The starting design was a 76-residue minibinder against a DUF3806 domain-containing protein from Bacillaceae. All structures and binding outcomes here come from prediction, not measurement.

Target sequence: MKETKIENKINELCNLATEYASSFNKTLNYSVESITDLEDILDFYSKDLNGNILNKIIRRVKKSGPTENQINSMAHIWGAYLGEVIIRNSDCKIIWCNENVFGDGEIIHLIQDETRLFPIDKVYKRLINGKEDNVVFFYEIAVGSL

Starting binder: KDLPFPDIVILDENGEVTIPISGAALVDILDESELREVAKRFKKKLSIEEVEKKAERAEDNPAAKRFFEKILELMR

Co-folded model of the target and the binder:
Amino acid sequence: MKETKIENKINELCNLATEYASSFNKTLNYSVESITDLEDILDFYSKDLNGNILNKIIRRVKKSGPTENQINSMAHIWGAYLGEVIIRNSDCKIIWCNENVFGDGEIIHLIQDETRLFPIDKVYKRLINGKEDNVVFFYEIAVGSL
Amino acid sequence: KDLPFPDIVILDENGEVTIPISGAALVDILDESELREVAKRFKKKLSIEEVEKKAERAEDNPAAKRFFEKILELMR
């Protein structure tokens, strides 16, 4: 029952990702190669979010707003896709879970034996920080660490 | 450890974080024994040649390149 709920949520988020990718003339087909297309999409959003410093100051003055909710929504959509690419292209069993890892509340993430991966939070960091949090690099490290 | 929110964690048998793997500064954050454990996992999954290719492709990402080069050193 709990697995069915998270699987449904992930499926909905991935369907949104593939739908939105068509607006970028990208076909997200769950291949490893599609991670490069995902990175291009994230780069576009990151540049829009990290525009000139004045735009960032304006967002802070509003105290909270749809921009934070929009970033979190994008992180879930694109992070769910990234996580599914990892699952579908791995030779080991990796599953989604929603568990408290750090004591700060439940986090939707991936688990394989003693290894946990956080693609949603990685996409969040990619959007906020830029190219230093490149998701292609995340995938490359994940392959070796699993 | 005073690390950014990790991308990947490896837990011990008690469920405690033993190796946090974070973005761009990974090599500068992990100690030698942590890096050796990561290299051991890499060696189990990937050949030396495959990791060499990852380092070459990471030319535009200095942190990733340093990470793969350190992992290569430890795999050898």

The binder's first strand lay along target residues E114 to F118, pairing backbone to backbone through D7, V9 and L11. Binder I8 sat among the target's L117, F138, I141 and A142, while D7 formed salt bridges with target K122 and K125. The binder's three helices met the target helix running from F137 to S145.

Each candidate was built on the best design so far, called the template, and compared with it.

## Candidate 1: G23→Q

Introducing G23→Q improved predicted binding. Glycine, in a binder loop, had only grazed target K122 and F137. Glutamine hydrogen-bonded to K122 and the backbone of E132 and rested against I141. Its neutral amide can both donate and accept hydrogen bonds, which probably suited this mix of polar partners. The candidate became the template.

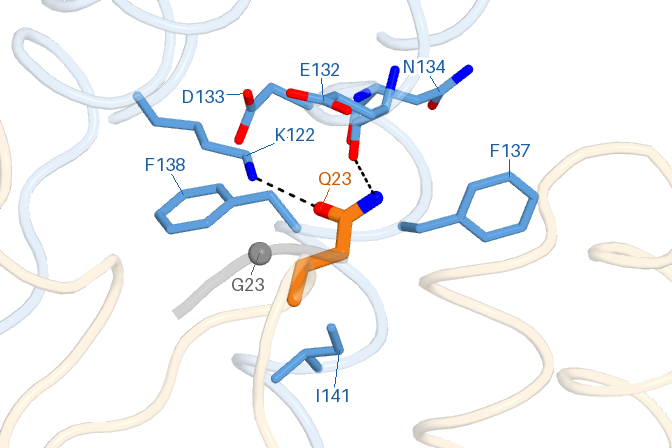
G23→Q, with the old side chain in gray, the new one in orange and target residues, including K122, E132 and I141, in blue. Dashes in these pictures mark polar contacts in a single prediction; some don't hold up in repeat predictions, and the text doesn't count them.

## Candidate 2: S33→E

Relative to the template, S33→E made the predicted interaction weaker. Neither serine nor glutamate at this position in the binder's first helix kept a steady hold on the target, so the contacts did not explain the loss. Serine stayed.

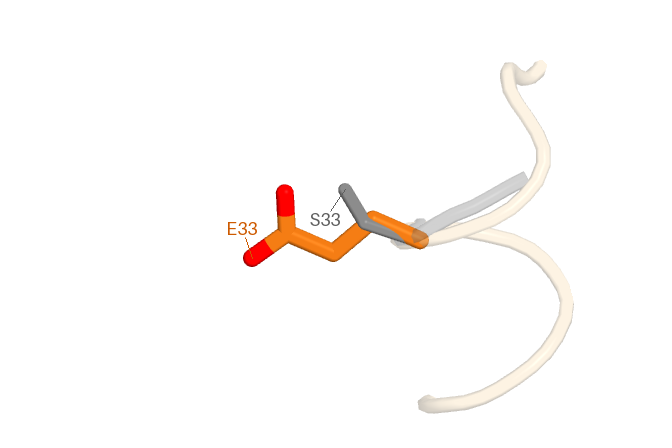
S33→E, with no target residue near enough to be drawn.

## Candidate 3: A58→L

Predicted affinity with A58→L showed a steep decline. Both residues, in the binder's second helix, lay against target F137, but with leucine present, binder Q23 lost touch with I141 and bonded to the backbone of F138. The larger side chain may have crowded the space and shifted its surroundings. Alanine was kept.

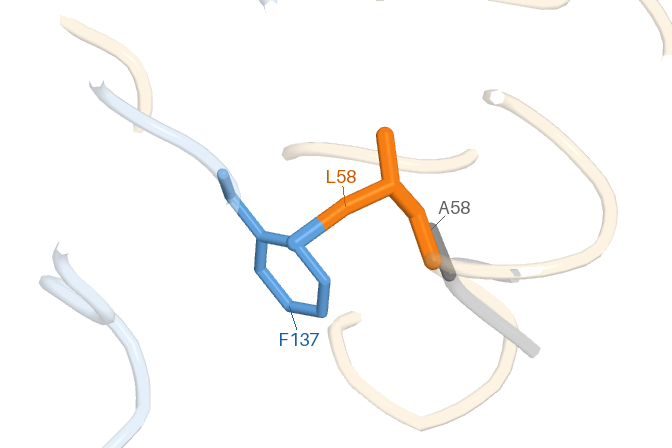
A58→L beside target F137.

## Candidate 4: D7→N

The outcome of D7→N was a large loss in predicted binding. Asparagine preserved the strand's backbone bond to target F118 and hydrogen-bonded to K125, but could not form aspartate's salt bridges with K122 and K125. Nearby, binder P6 and V9 also lost packing. Since the two side chains are nearly the same shape, the missing charge was the likely cause. The substitution was dropped.

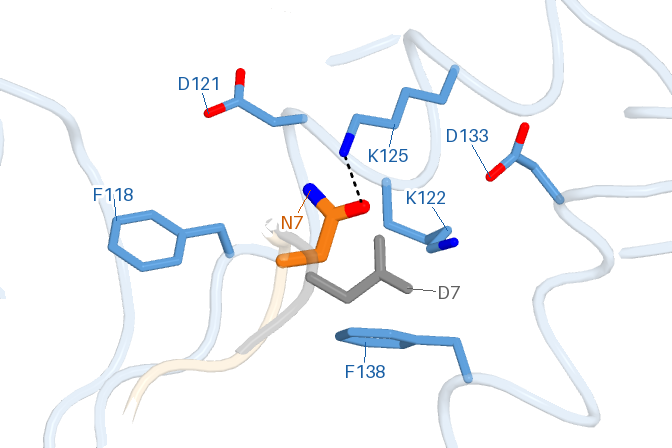
D7→N with target F118, K122, K125 and their neighbors.

## Candidate 5: D7→T

For D7→T, predicted binding deteriorated sharply against the template. Threonine kept the backbone pairing with target F118 and touched D121, K122, K125 and F138, yet it too lacked the salt bridges. Both neutral replacements thus pointed to the value of a negative charge between the lysines, even with the target's acidic D133 close by. D7 remained.

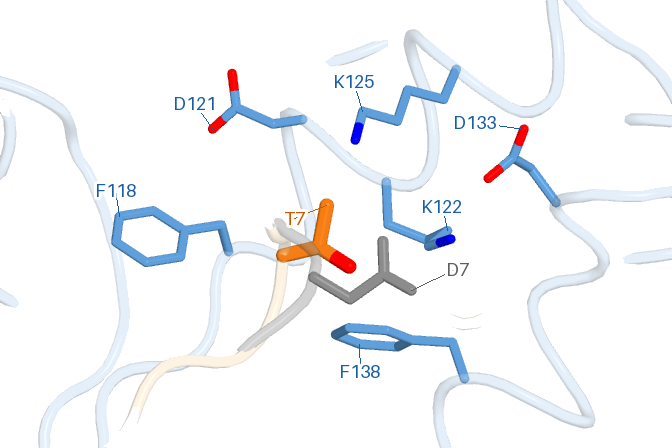
D7→T with target F118, D121, K122, K125, D133 and F138.

## Candidate 6: Q23→R

With Q23→R, the modelled association appeared much weaker. Arginine formed salt bridges with target E132 and D133 but gave up glutamine's hydrogen bond to K122 and its packing on I141. A positive side chain is a poor partner for lysine, and the new ion pairs apparently did not make up for what was lost. Glutamine was retained.

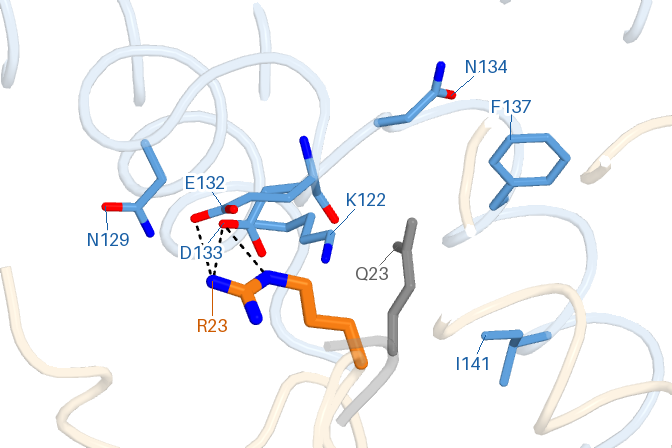
Q23→R among target residues including K122, E132, D133 and I141.

## Candidate 7: F42→Y

Introducing F42→Y greatly weakened predicted binding. Phenylalanine, in the binder's first helix, had lain against target I141 and G144, with a backbone hydrogen bond to G144. Tyrosine still touched G144 but lost that bond, and traded the packing on I141 for a hydrogen bond to its backbone. Accommodating the hydroxyl may have disturbed a close nonpolar fit. The template was unchanged.

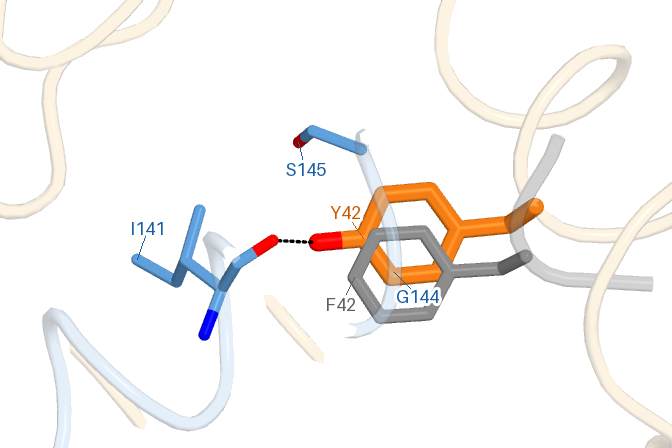
F42→Y with target I141, G144 and S145.

## Candidate 8: L46→Y

Compared with the template, L46→Y made the predicted interaction stronger. Leucine, in the loop after the binder's first helix, had hardly reached target V143 and G144. Tyrosine packed against both and against E140, whose backbone it also hydrogen-bonded. Binder K45 gained contacts with V143 and G144 as well. The longer, flat side chain probably covered surface that leucine had left open. This became the new template.

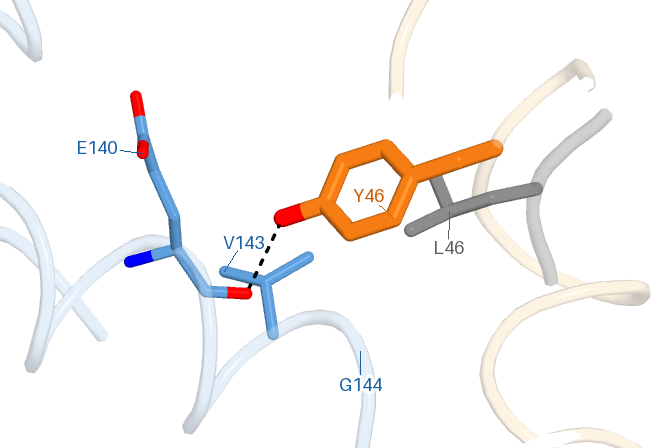
L46→Y with target E140, V143 and G144.

## Candidate 9: R41→Y

Predicted affinity with R41→Y fell far below the template's. Arginine had reached from the binder's first helix to form a salt bridge with target E114 and hydrogen bonds with T115 and the backbone of S145. The tyrosine candidate could not be placed reliably on the target, perhaps because a neutral ring could not maintain that network. R41 stayed.

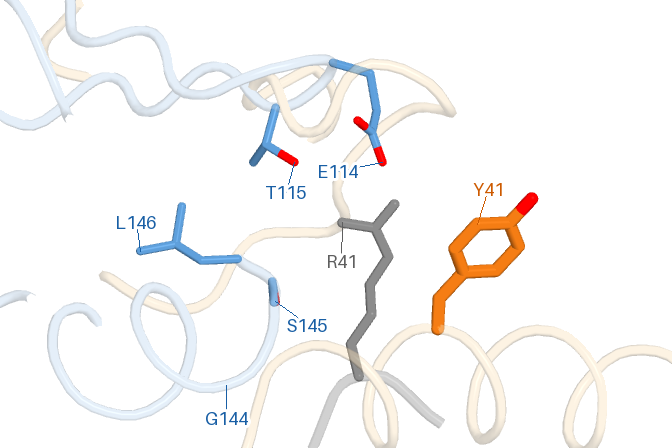
R41→Y laid onto the earlier design's pose, near target E114, T115 and S145.

## Candidate 10: F5→S

F5→S brought essentially no change in predicted engagement of the target. Phenylalanine, in the binder's opening loop, had touched target F102, I107, F118 and D121. Serine lost that packing, hydrogen-bonded to D121 and kept the backbone bond to K125. Either the new bond compensated or the ring had contributed little. The template kept F5.

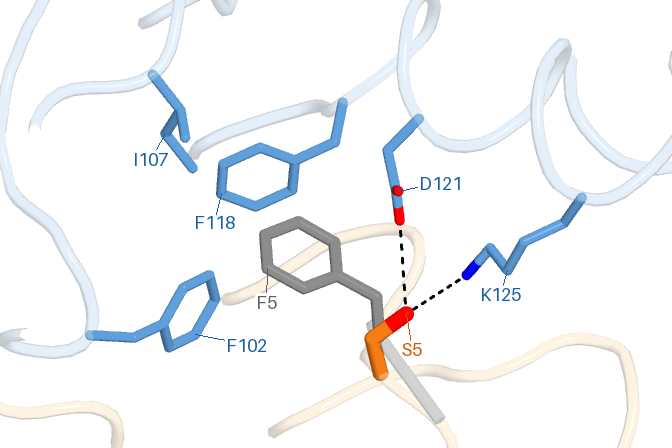
F5→S with target F102, I107, F118, D121 and K125.

## Candidate 11: I8→V and F42→L

For I8→V together with F42→L, predicted binding deteriorated severely. Binder I8 had nestled among target L117, F138, I141, A142 and S145, while F42 covered I141 and G144. Both substitutions removed nonpolar bulk, and no dependable bound arrangement emerged. This candidate alone could not show which was responsible, and neither was adopted.

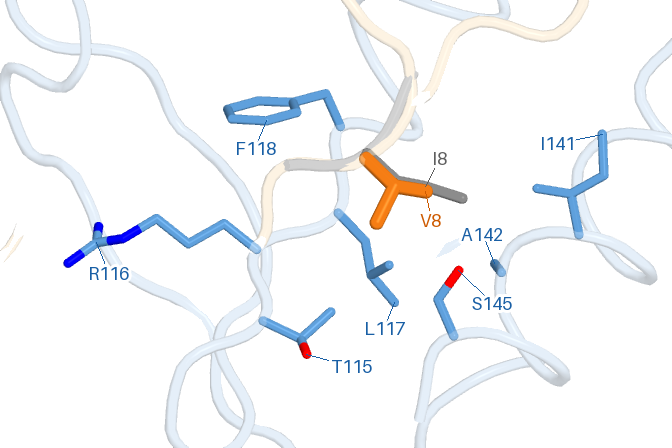
I8→V with target residues including L117, I141, A142 and S145.

## Candidate 12: F42→L

With F42→L alone, the modelled association also seemed far weaker. The binder again had no trustworthy placement, so this substitution could account for the previous result, leaving the effect of I8→V unknown. With both tyrosine and leucine faring badly, the surface at target I141 and G144 appeared to favor a flat, wholly nonpolar ring. Phenylalanine stayed.

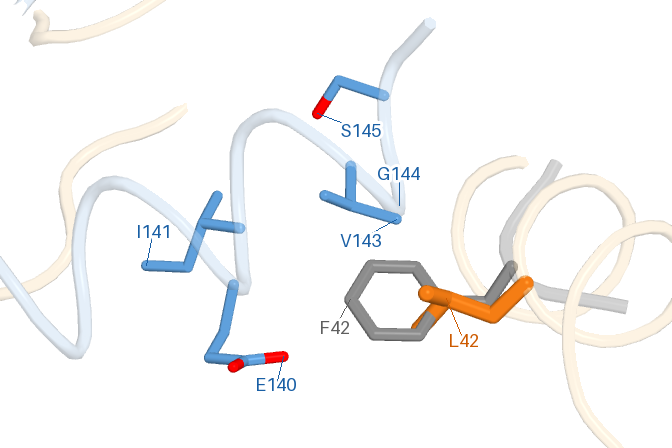
F42→L with target E140, I141, V143, G144 and S145.

## Candidate 13: R41→D and Y46→I

Introducing R41→D and Y46→I weakened predicted binding drastically. The first put a negative charge where arginine had paired with target E114, and the second removed the ring that lay over E140, V143 and G144. The complex was too uncertain to reveal new contacts. Losing R41 fitted the result of candidate 9, but the two effects could not be separated. Both were discarded.

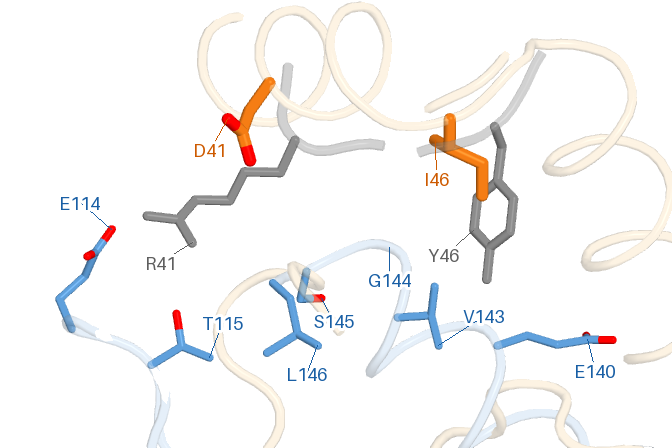
R41→D and Y46→I laid onto the earlier design's pose, near target E114, T115, E140, V143 and G144.

## Candidate 14: A24→R and F68→W

Relative to the template, A24→R with F68→W made the predicted interaction stronger. Alanine, in a binder loop, had made no lasting contact, whereas arginine formed salt bridges with target E132 and D133. Unlike in candidate 6, it reached them with Q23 still in place, and Q23 gained packing on K122, F137 and F138.

In the binder's third helix, tryptophan touched target F137 and E140, where phenylalanine had touched F137 and I141. Some contacts lapsed, including binder F42's backbone bond to G144. Either substitution might have driven the gain, and both entered the template.

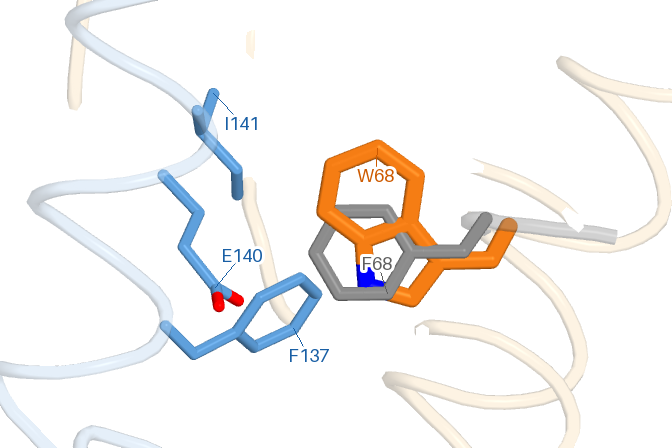
F68→W with target F137, E140 and I141.

## Candidate 15: A64→L

Predicted affinity with A64→L showed a decline. Leucine, like alanine, touched target F137 from the binder's third helix, but binder F67 lost its contact with that ring, and Q23 lost packing on K122 and F138. As at position 58, extra bulk beside F137 probably displaced its neighbors. Alanine was kept.

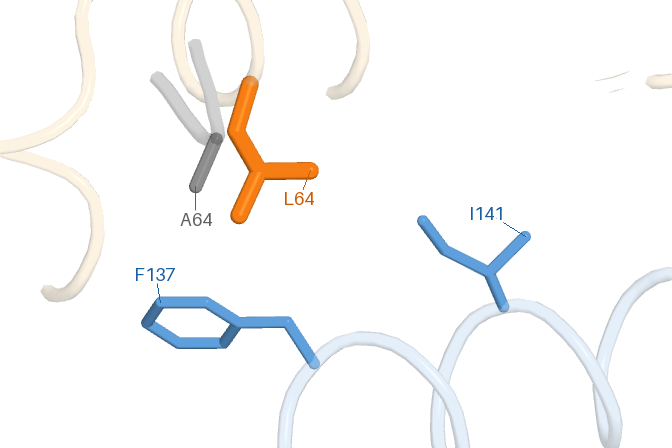
A64→L with target F137 and I141.

## Candidate 16: F5→S

The outcome of F5→S on the newer template was little or no change in predicted binding. Here phenylalanine's only steady contact was a backbone hydrogen bond to target K125. Serine kept it and added a bond of its own to K125. The repeat suggested that this side chain mattered little, and F5 stayed.

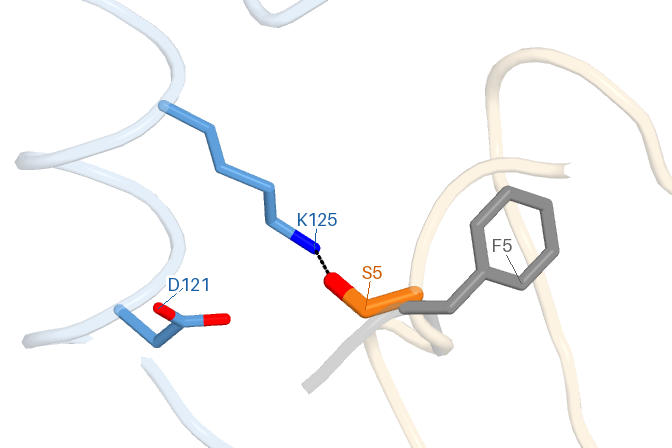
F5→S with target D121 and K125.

## Candidate 17: K54→M and K70→R

For K54→M with K70→R, predicted binding deteriorated. Methionine, in the binder's second helix, still touched target E140 but lost lysine's salt bridge to it. Position 70, in the third helix, made no consistent contact with either residue. The lost ion pair was the more plausible cause, although it was not tested alone. Neither substitution was carried forward.

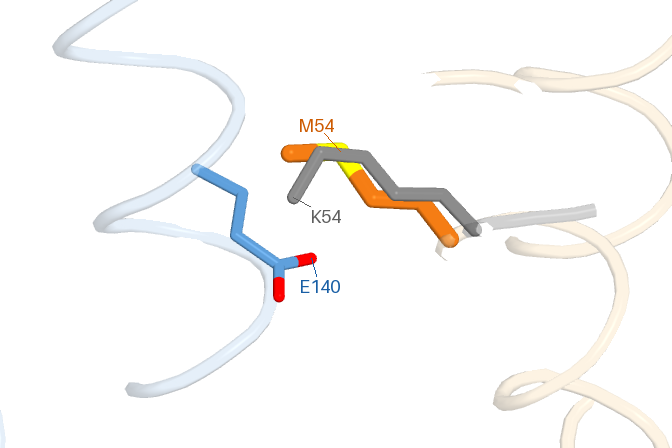
K54→M beside target E140.

## Candidate 18: I8→Q and R24→N

With I8→Q and R24→N, the modelled association appeared far weaker. Glutamine kept only the contact with target L117 out of isoleucine's largely nonpolar pocket. Asparagine bonded to the backbone of E132 but lost the salt bridges with E132 and D133, and binder Q23 lost its hydrogen bonds to K122 and E132. Poorer packing and lost charge could each have contributed. The template stood.

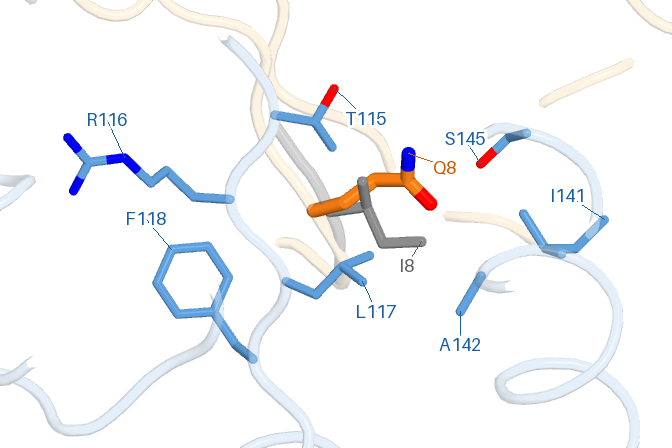
I8→Q with target residues including L117, I141, A142 and S145.

## What the predictions favor

The best design was candidate 14, carrying G23→Q, L46→Y, A24→R and F68→W. Its predicted binding was far better than the starting design's, and its interface was modelled with confidence.

Final binder: KDLPFPDIVILDENGEVTIPISQRALVDILDESELREVAKRFKKKYSIEEVEKKAERAEDNPAAKRFWEKILELMR

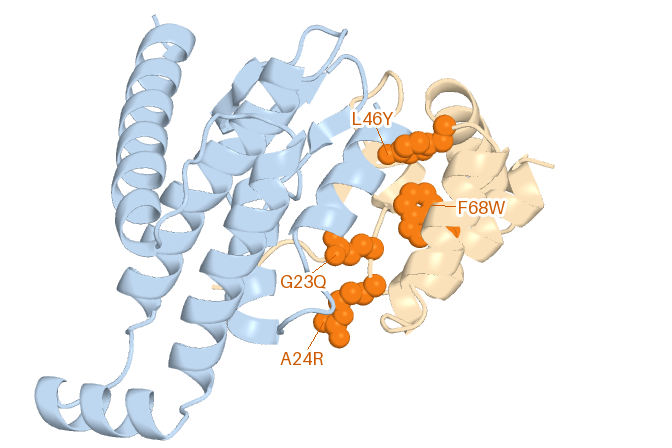
The final complex, with the target in pale blue, the binder in pale orange and the side chains that differ from the start as orange spheres.

The predictions favored a binder strand paired with target E114 to F118, next to a close nonpolar fit around I141 and G144. Phenylalanine was preferred at binder position 42, and tyrosine extended the coverage at 46. Isoleucine filled the pocket at 8, though it was never changed alone.

Around this core, the clearest preferences were for aspartate at 7, facing target K122 and K125, arginine at 41, facing E114, and neutral glutamine at 23, bridging K122 and the E132 backbone. R24 against E132 and D133, K54 against E140 and W68 against F137 also suited the target, but their support came only from paired substitutions.

The changes to avoid were neutralizing D7, replacing R41 or F42, putting arginine at 23, and enlarging the alanines at 58 and 64 beside target F137. Glutamate at 33 was also disfavored, for no visible reason, whereas position 5 accepted either phenylalanine or serine.